The target is a GP-PDE domain-containing protein from Carnobacteriaceae.

Target sequence: MTLNLAHRGFSGKYPENTMIAFQKAFEVGADGIELDVQLTKDGTVVIFHDDTLERLTSSKGQLTNYTLEELKSLSINSKGQEELAEQKIPTLKEYFEWVQDKNLLTNVELKTVNGNDIGLEKKVLKMIEEYGLENQVIISSFHKENMIRVKKLNATIQTGLLISKCTKQIIQKAKEIGMNYIHPNALSLNEELIEYADNYDLKINAWTINEKLDLEKAVKVGINAIITDFPDRLKKIQDKLSV

Starting minibinder sequence: MSKSEEQLAELLAIMRRIQAFDEADDDDDPAARQARRQSILALFEIQDEMERDGLGDYVDETIHEIDELLYPR

Computed backbone of the complex, before any changes:
Amino acid sequence: MTLNLAHRGFSGKYPENTMIAFQKAFEVGADGIELDVQLTKDGTVVIFHDDTLERLTSSKGQLTNYTLEELKSLSINSKGQEELAEQKIPTLKEYFEWVQDKNLLTNVELKTVNGNDIGLEKKVLKMIEEYGLENQVIISSFHKENMIRVKKLNATIQTGLLISKCTKQIIQKAKEIGMNYIHPNALSLNEELIEYADNYDLKINAWTINEKLDLEKAVKVGINAIITDFPDRLKKIQDKLSV
Amino acid sequence: MSKSEEQLAELLAIMRRIQAFDEADDDDDPAARQARRQSILALFEIQDEMERDGLGDYVDETIHEIDELLYPR
Repeated sequence: MTLNLAHRGFSGKYPENTMIAFQKAFEVGADGIELDVQLTKDGTVVIFHDDTLERLTSSKGQLTNYTLEELKSLSINSKGQEELAEQKIPTLKEYFEWVQDKNLLTNVELKTVNGNDIGLEKKVLKMIEEYGLENQVIISSFHKENMIRVKKLNATIQTGLLISKCTKQIIQKAKEIGMNYIHPNALSLNEELIEYADNYDLKINAWTINEKLDLEKAVKVGINAIITDFPDRLKKIQDKLSV
Repeated sequence: MSKSEEQLAELLAIMRRIQAFDEADDDDDPAARQARRQSILALFEIQDEMERDGLGDYVDETIHEIDELLYPR
């Protein structure tokens, strides 16, 4: 059965990469949560997608120039929902404390400049081990360098390579570097590429699928997971198709 | 303008078009969503064309920017 992974939480309705978006994804029956992690100036792993603060907060500049304390003073834009006006940038620690007693998969995407080694992989892996979540986490990145370092640090952790345009060559590369998954843009997939990935024993977690007809197609094809902004929409489709 | 210059210009123009849809933040407009979808498909097509024409190095040099564009927020 295709997994329902909430992209930055239930981000179609709630502020992305916030505790409320994660909680609401769980409440609507998502199988897991995808989220983005970065390091603060003072070395804390926080959950935030962009390299800069402008899109989601009233502040400017590179997130990596801020300490945790400075980031916690900011509020995430509430999408006009006043009851959500106090959402803060979460730490990965806060998320793991919340998720550790839940039956949820977590896809942790590493966000680094050009895959540079800033110690993010080690900190994330150490925290996964501290919370006993090794069997509930997939680590992903667009940068093969991040993923190679993850596998060096922990050979058994589940890993996925994020891909904009899926090709046979990239599928071969993902297998070569020891990935368990590819995470392609759904629009780059076709039946031939899906079969090719299956022949390499690579599972597909496709992003970002939001349109009802695209969700229905992906469920019928039976890819491993759908990464979606609307886990509620996908849940309804899956319940309908399961009869 | 040489063929390679035309293909690079087309690649960059498609990327700007996708960025413009995302900056408009018009997810409630089905026509805007469809136009964005078509631009992404055009992006993949020009990448294929450039690879066939021996311009894979230019595609590779822009791959990080394309990844950020297609997974922007």

Every verdict on binding comes from a predicted interface, so structures and outcomes alike are computed, not measured.

## Candidate 1: R37→I

The edit R37→I, in binder helix 2, is predicted to weaken binding greatly. R37 rests against target L187 and forms a salt bridge with target D214, whereas the isoleucine variant cannot be placed reliably. Loss of the charge pair is a likely cause. The starting design remains the template, the best design so far on which edits are made.

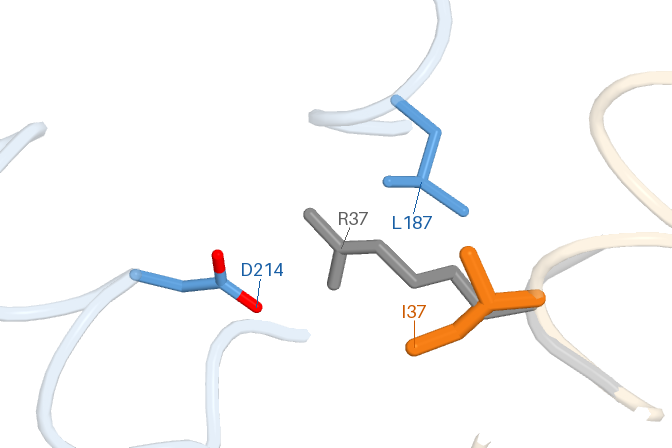
R37→I overlaid on the template's pose near target L187 and D214, with the old side chain gray, the new one orange and target residues blue. Throughout, dashed lines are the polar contacts of just the one model drawn; only those that persist from model to model count as bonds in the text.

## Candidate 2: Y71→S

In helix 3, Y71→S is predicted to strengthen binding. The tyrosine hydrogen-bonds to target E34 and lies against E109, F142 and W207; of these contacts, serine keeps only F142. The shorter contact list does not explain the gain, although the bulky ring may fit this partly acidic site poorly. S71 enters the template.

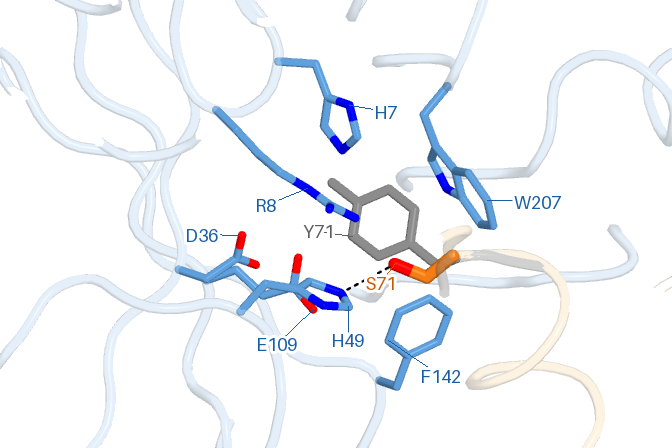
Y71→S among target residues including H49, E109, F142 and W207.

## Candidate 3: D48→S

D48→S, in helix 2, is predicted to weaken binding sharply. The aspartate forms a salt bridge with target K165, and with serine the binder's placement becomes uncertain. A neutral hydroxyl probably cannot replace the negative charge facing this lysine.

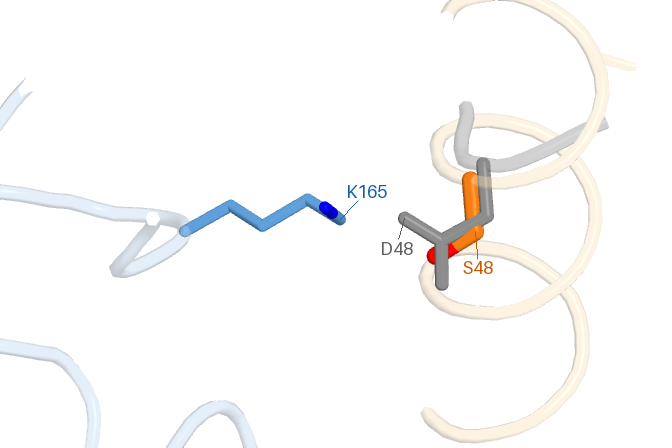
D48→S overlaid on the template's pose beside target K165.

## Candidate 4: L41→A

Shortening a helix 2 side chain with L41→A is predicted to weaken binding substantially. L41 only grazes target L187, and alanine has no persistent target contact. So small a change in contacts leaves the size of the loss unexplained.

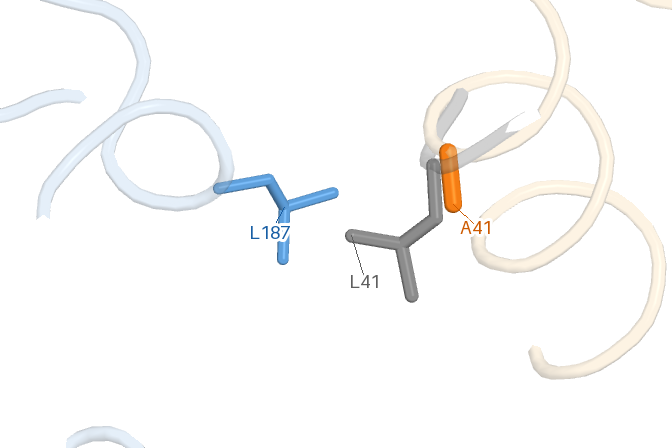
L41→A near target L187.

## Candidate 5: I40→T

Predicted binding is essentially unchanged by I40→T in helix 2. Both side chains sit against target L187, and threonine, branched like isoleucine, may preserve enough of its shape despite the added hydroxyl. The template keeps I40.

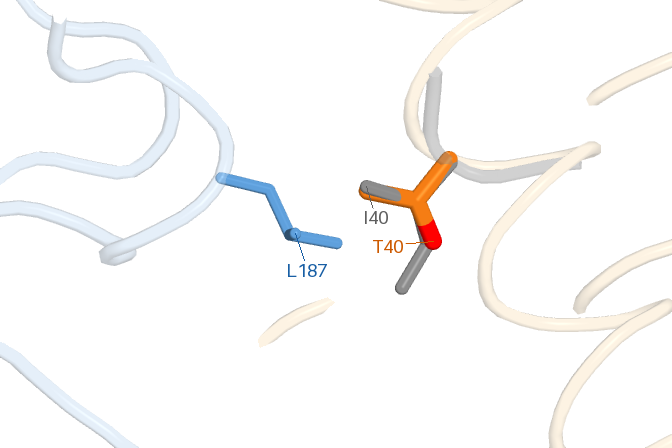
I40→T beside target L187.

## Candidate 6: Q47→M

The helix 2 edit Q47→M is predicted to strengthen binding. Glutamine and methionine both lie against target K165. A flexible, nonpolar side chain plausibly suits the lysine's hydrocarbon stem better than an amide does. M47 joins S71 in the template.

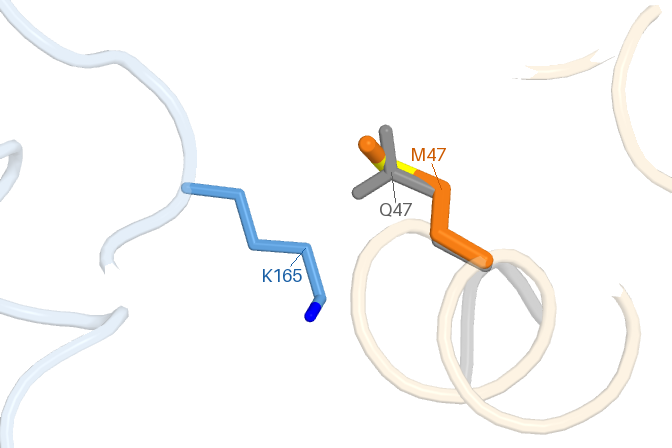
Q47→M beside target K165.

## Candidate 7: I63→Q

With I63→Q in helix 3, binding is predicted to stay about the same. Isoleucine makes no consistent target contact, and glutamine merely brushes target S164, apparently too lightly to matter. The edit is not carried forward.

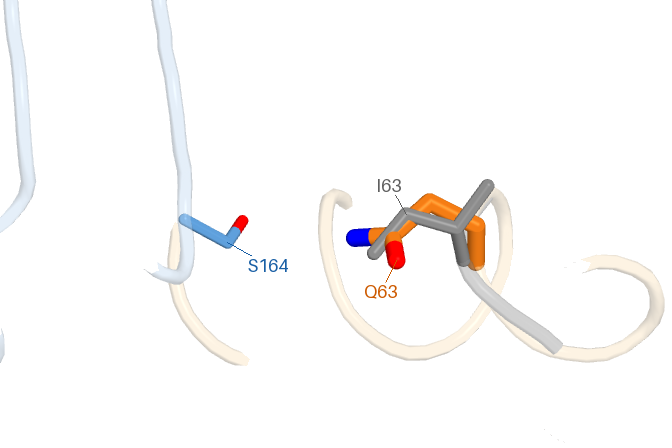
I63→Q near target S164.

## Candidate 8: F44→Y

F44→Y, in helix 2, has little predicted effect on binding. Phenylalanine nestles against target S164, K165, N185, L187 and S188. Tyrosine keeps the packing with K165, L187 and S188 and hydrogen-bonds to N185 and the S164 backbone. These bonds may only repay the cost of taking the hydroxyl out of water. F44 stays.

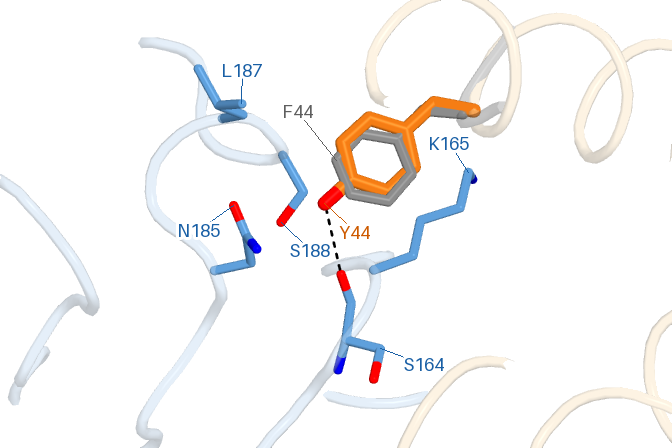
F44→Y with target S164, K165, N185, L187 and S188.

## Candidate 9: F44→L

At the same position, F44→L is predicted to weaken binding greatly. Leucine still meets target K165, L187 and S188 but loses S164 and N185. Elsewhere, binder L41 and P72 gain packing with target L187 and T208, respectively, and binder E51 forms a salt bridge with target K165. These additions do not compensate, suggesting that the patch needs the breadth of an aromatic ring.

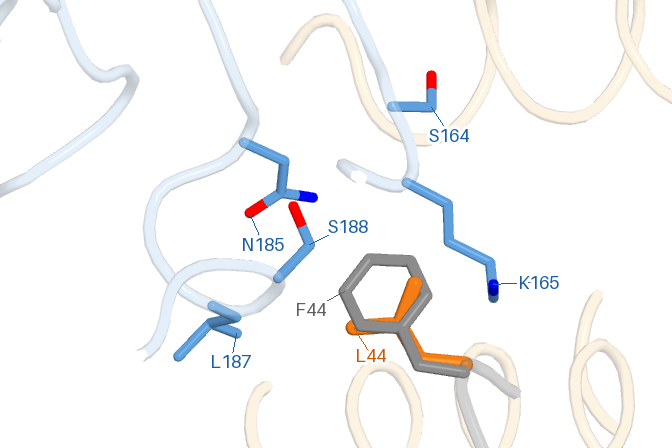
F44→L with target S164, K165, N185, L187 and S188.

## Candidate 10: D48→P

Placing proline in helix 2 through D48→P is predicted to weaken binding severely. The carboxylate that pairs with target K165 is gone, and no dependable bound arrangement emerges. Proline may also distort the helix, since it cannot donate a backbone hydrogen bond.

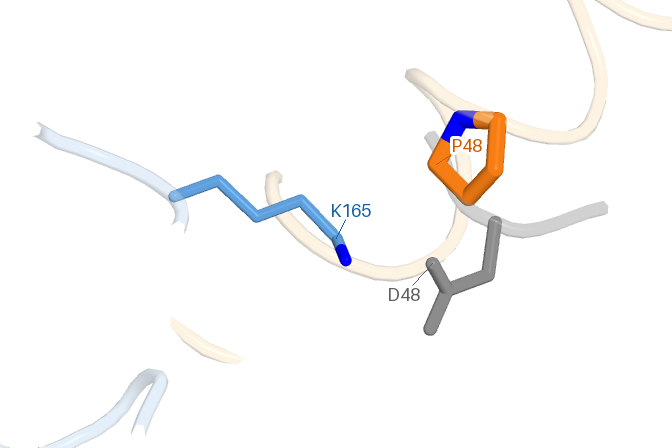
D48→P with target K165.

## Candidate 11: I66→Y

I66→Y, in helix 3, is predicted to weaken binding by a wide margin. Isoleucine lightly touches target S164, while tyrosine finds no lasting partner. Binder L70 now meets S164, but binder F44 loses its packing with target N185, and binder S71 loses a hydrogen bond that it makes to target H49 in the template. The larger residue may shift how the binder sits.

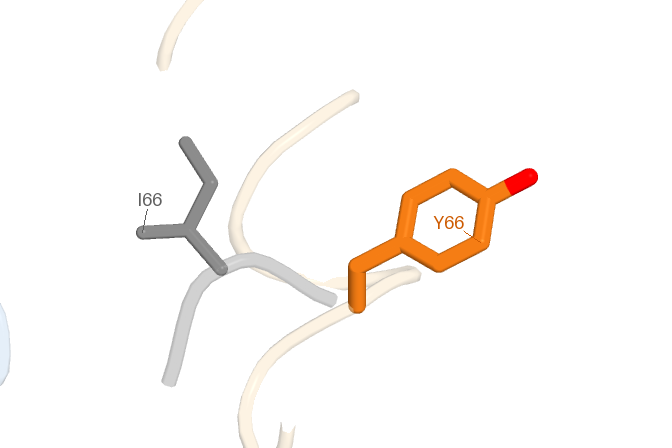
I66→Y, with the template overlaid on the candidate's pose and no target residue close enough to draw.

## Candidate 12: I40→A

A large weakening of binding is predicted for I40→A in helix 2. Isoleucine packs against target L187, which alanine scarcely reaches. The contact of binder L70 with target W207 and the hydrogen bond from binder S71 to target H49 also disappear. Since threonine is tolerated, position 40 seems to need bulk more than a wholly nonpolar surface.

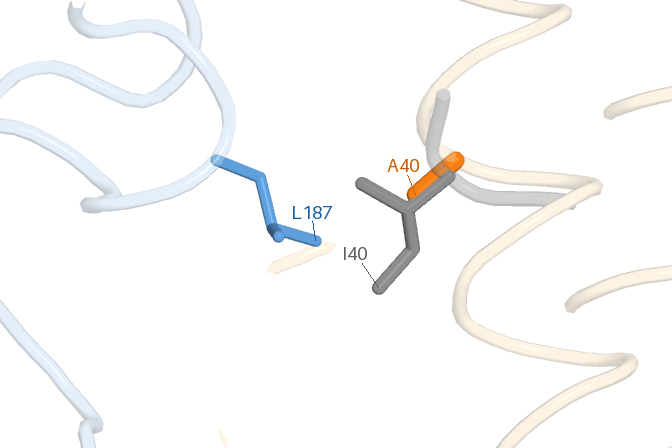
I40→A beside target L187.

## Candidate 13: D67→K

The charge reversal D67→K, in helix 3, is predicted to weaken binding sharply. Aspartate lies against target F142 and hydrogen-bonds to target S164; with lysine, the binder has no well-defined position. A long, positive side chain probably cannot stand in for this short hydrogen-bond acceptor.

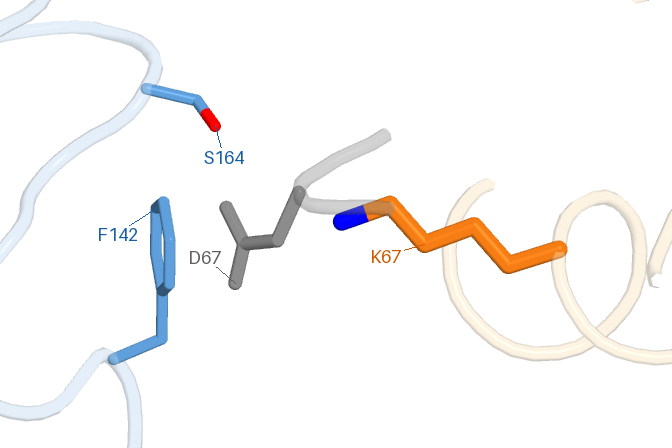
D67→K overlaid on the template's pose near target F142 and S164.

## Candidate 14: D48→M

In helix 2, D48→M is predicted to weaken binding greatly. The salt bridge with target K165 gives way to a glancing contact. Although methionine suits neighbouring position 47, position 48 appears to depend on pairing with the lysine's charged tip.

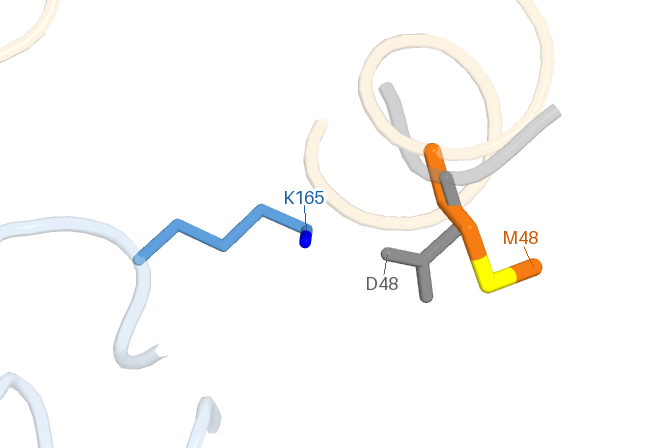
D48→M beside target K165.

## Candidate 15: F44→L and H64→N

Together, F44→L in helix 2 and H64→N in helix 3 are predicted to weaken binding substantially. N64 hydrogen-bonds to target N114, where histidine only skims N114 and H143. L44 again loses target S164 and N185, while binder L41 gains packing with target L187 and binder E51 pairs with target K165. F44→L alone causes a large predicted loss, so it is the likely cause here, and H64→N does not rescue it.

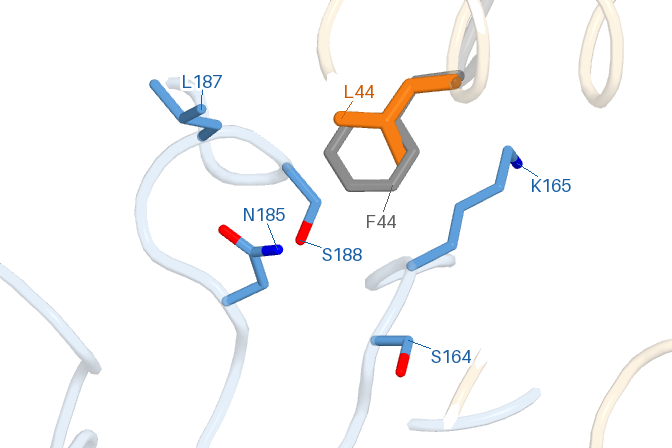
The F44→L edit of this pair, with target S164, K165, N185, L187 and S188.

## Candidate 16: E51→P

E51→P, in helix 2, is predicted to weaken binding severely. Neither the template's glutamate nor the proline holds a stable target contact, so direct contacts offer no explanation. Proline may disturb the helix that presents binder F44, M47 and D48.

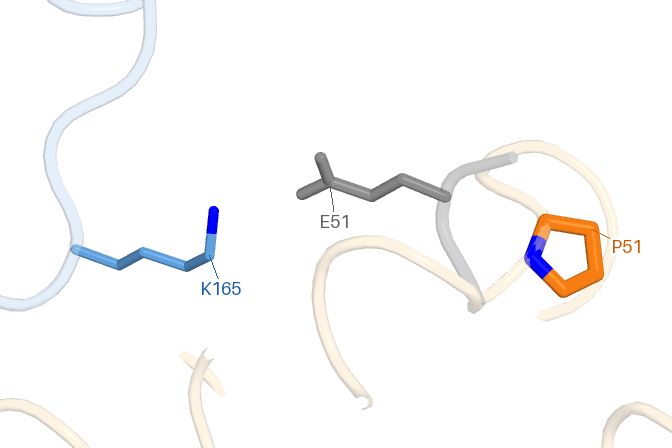
E51→P near target K165.

## Candidate 17: S4→A and P72→A

Combining S4→A in helix 1 with P72→A in helix 3 is predicted to strengthen binding. Position 4 has no sustained target contact in either form, and position 72 keeps its backbone hydrogen bond to target R8. Binder S71 gains packing with target W207 and loses a hydrogen bond to target H49. Alanine favors helices and might help at either site, but neither edit is tested alone. Both enter the template.

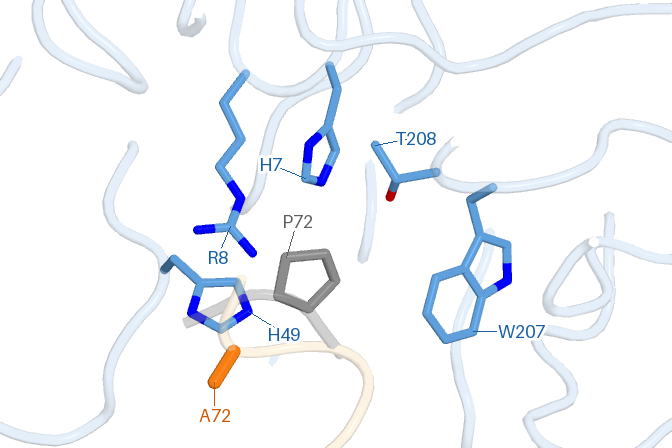
P72→A with target H7, R8, H49, W207 and T208.

## Candidate 18: D48→Y

The helix 2 edit D48→Y is predicted to weaken binding. Tyrosine makes only faint contact with target K165 in place of the aspartate's salt bridge. Binder E51 pairs with the lysine instead, which may soften the loss. The template keeps D48.

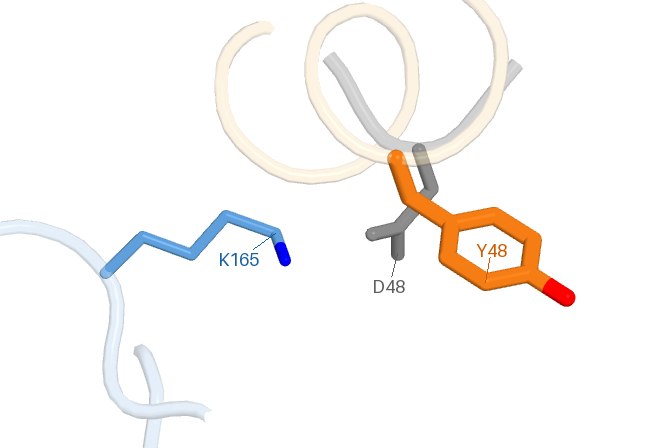
D48→Y beside target K165.

## The final design and what the target favors

The best design is candidate 17, which carries S4→A, Q47→M, Y71→S and P72→A. Together, these edits are predicted to strengthen binding greatly over the start, and the interface is modelled with confidence.

Final sequence: MSKAEEQLAELLAIMRRIQAFDEADDDDDPAARQARRQSILALFEIMDEMERDGLGDYVDETIHEIDELLSAR

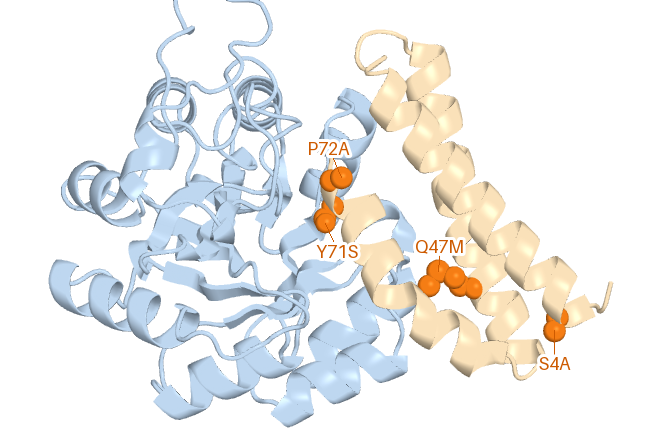
The final complex, with the target pale blue, the binder pale orange and side chains that differ from the start as orange spheres.

On binder helix 2, the predictions favor a nonpolar patch flanked by charge pairs. An aromatic residue at 44, either F or Y, spans target S164, K165, N185, L187 and S188. Position 40 needs enough bulk to meet L187, as I or T provides, and L is preferred to A at 41. Binder R37 pairs with target D214, and binder R33, which is never edited, pairs with target E211. Target K165 is best served by methionine packing from 47 and an aspartate charge from 48.

On helix 3, the predictions favor D67 beside target F142 and S164, and serine over tyrosine at 71. In the final model, binder L70 and S71 rest against target W207, while the backbone at 71 and 72 hydrogen-bonds to target R8, and that at 71 also to H49. Alanines at 4 and 72 are supported only as a pair. The predictions argue against removing or reversing the charges at 37, 48 and 67, trimming 40 or 41 to alanine, giving up the ring at 44, placing tyrosine at 66, or putting proline into helix 2.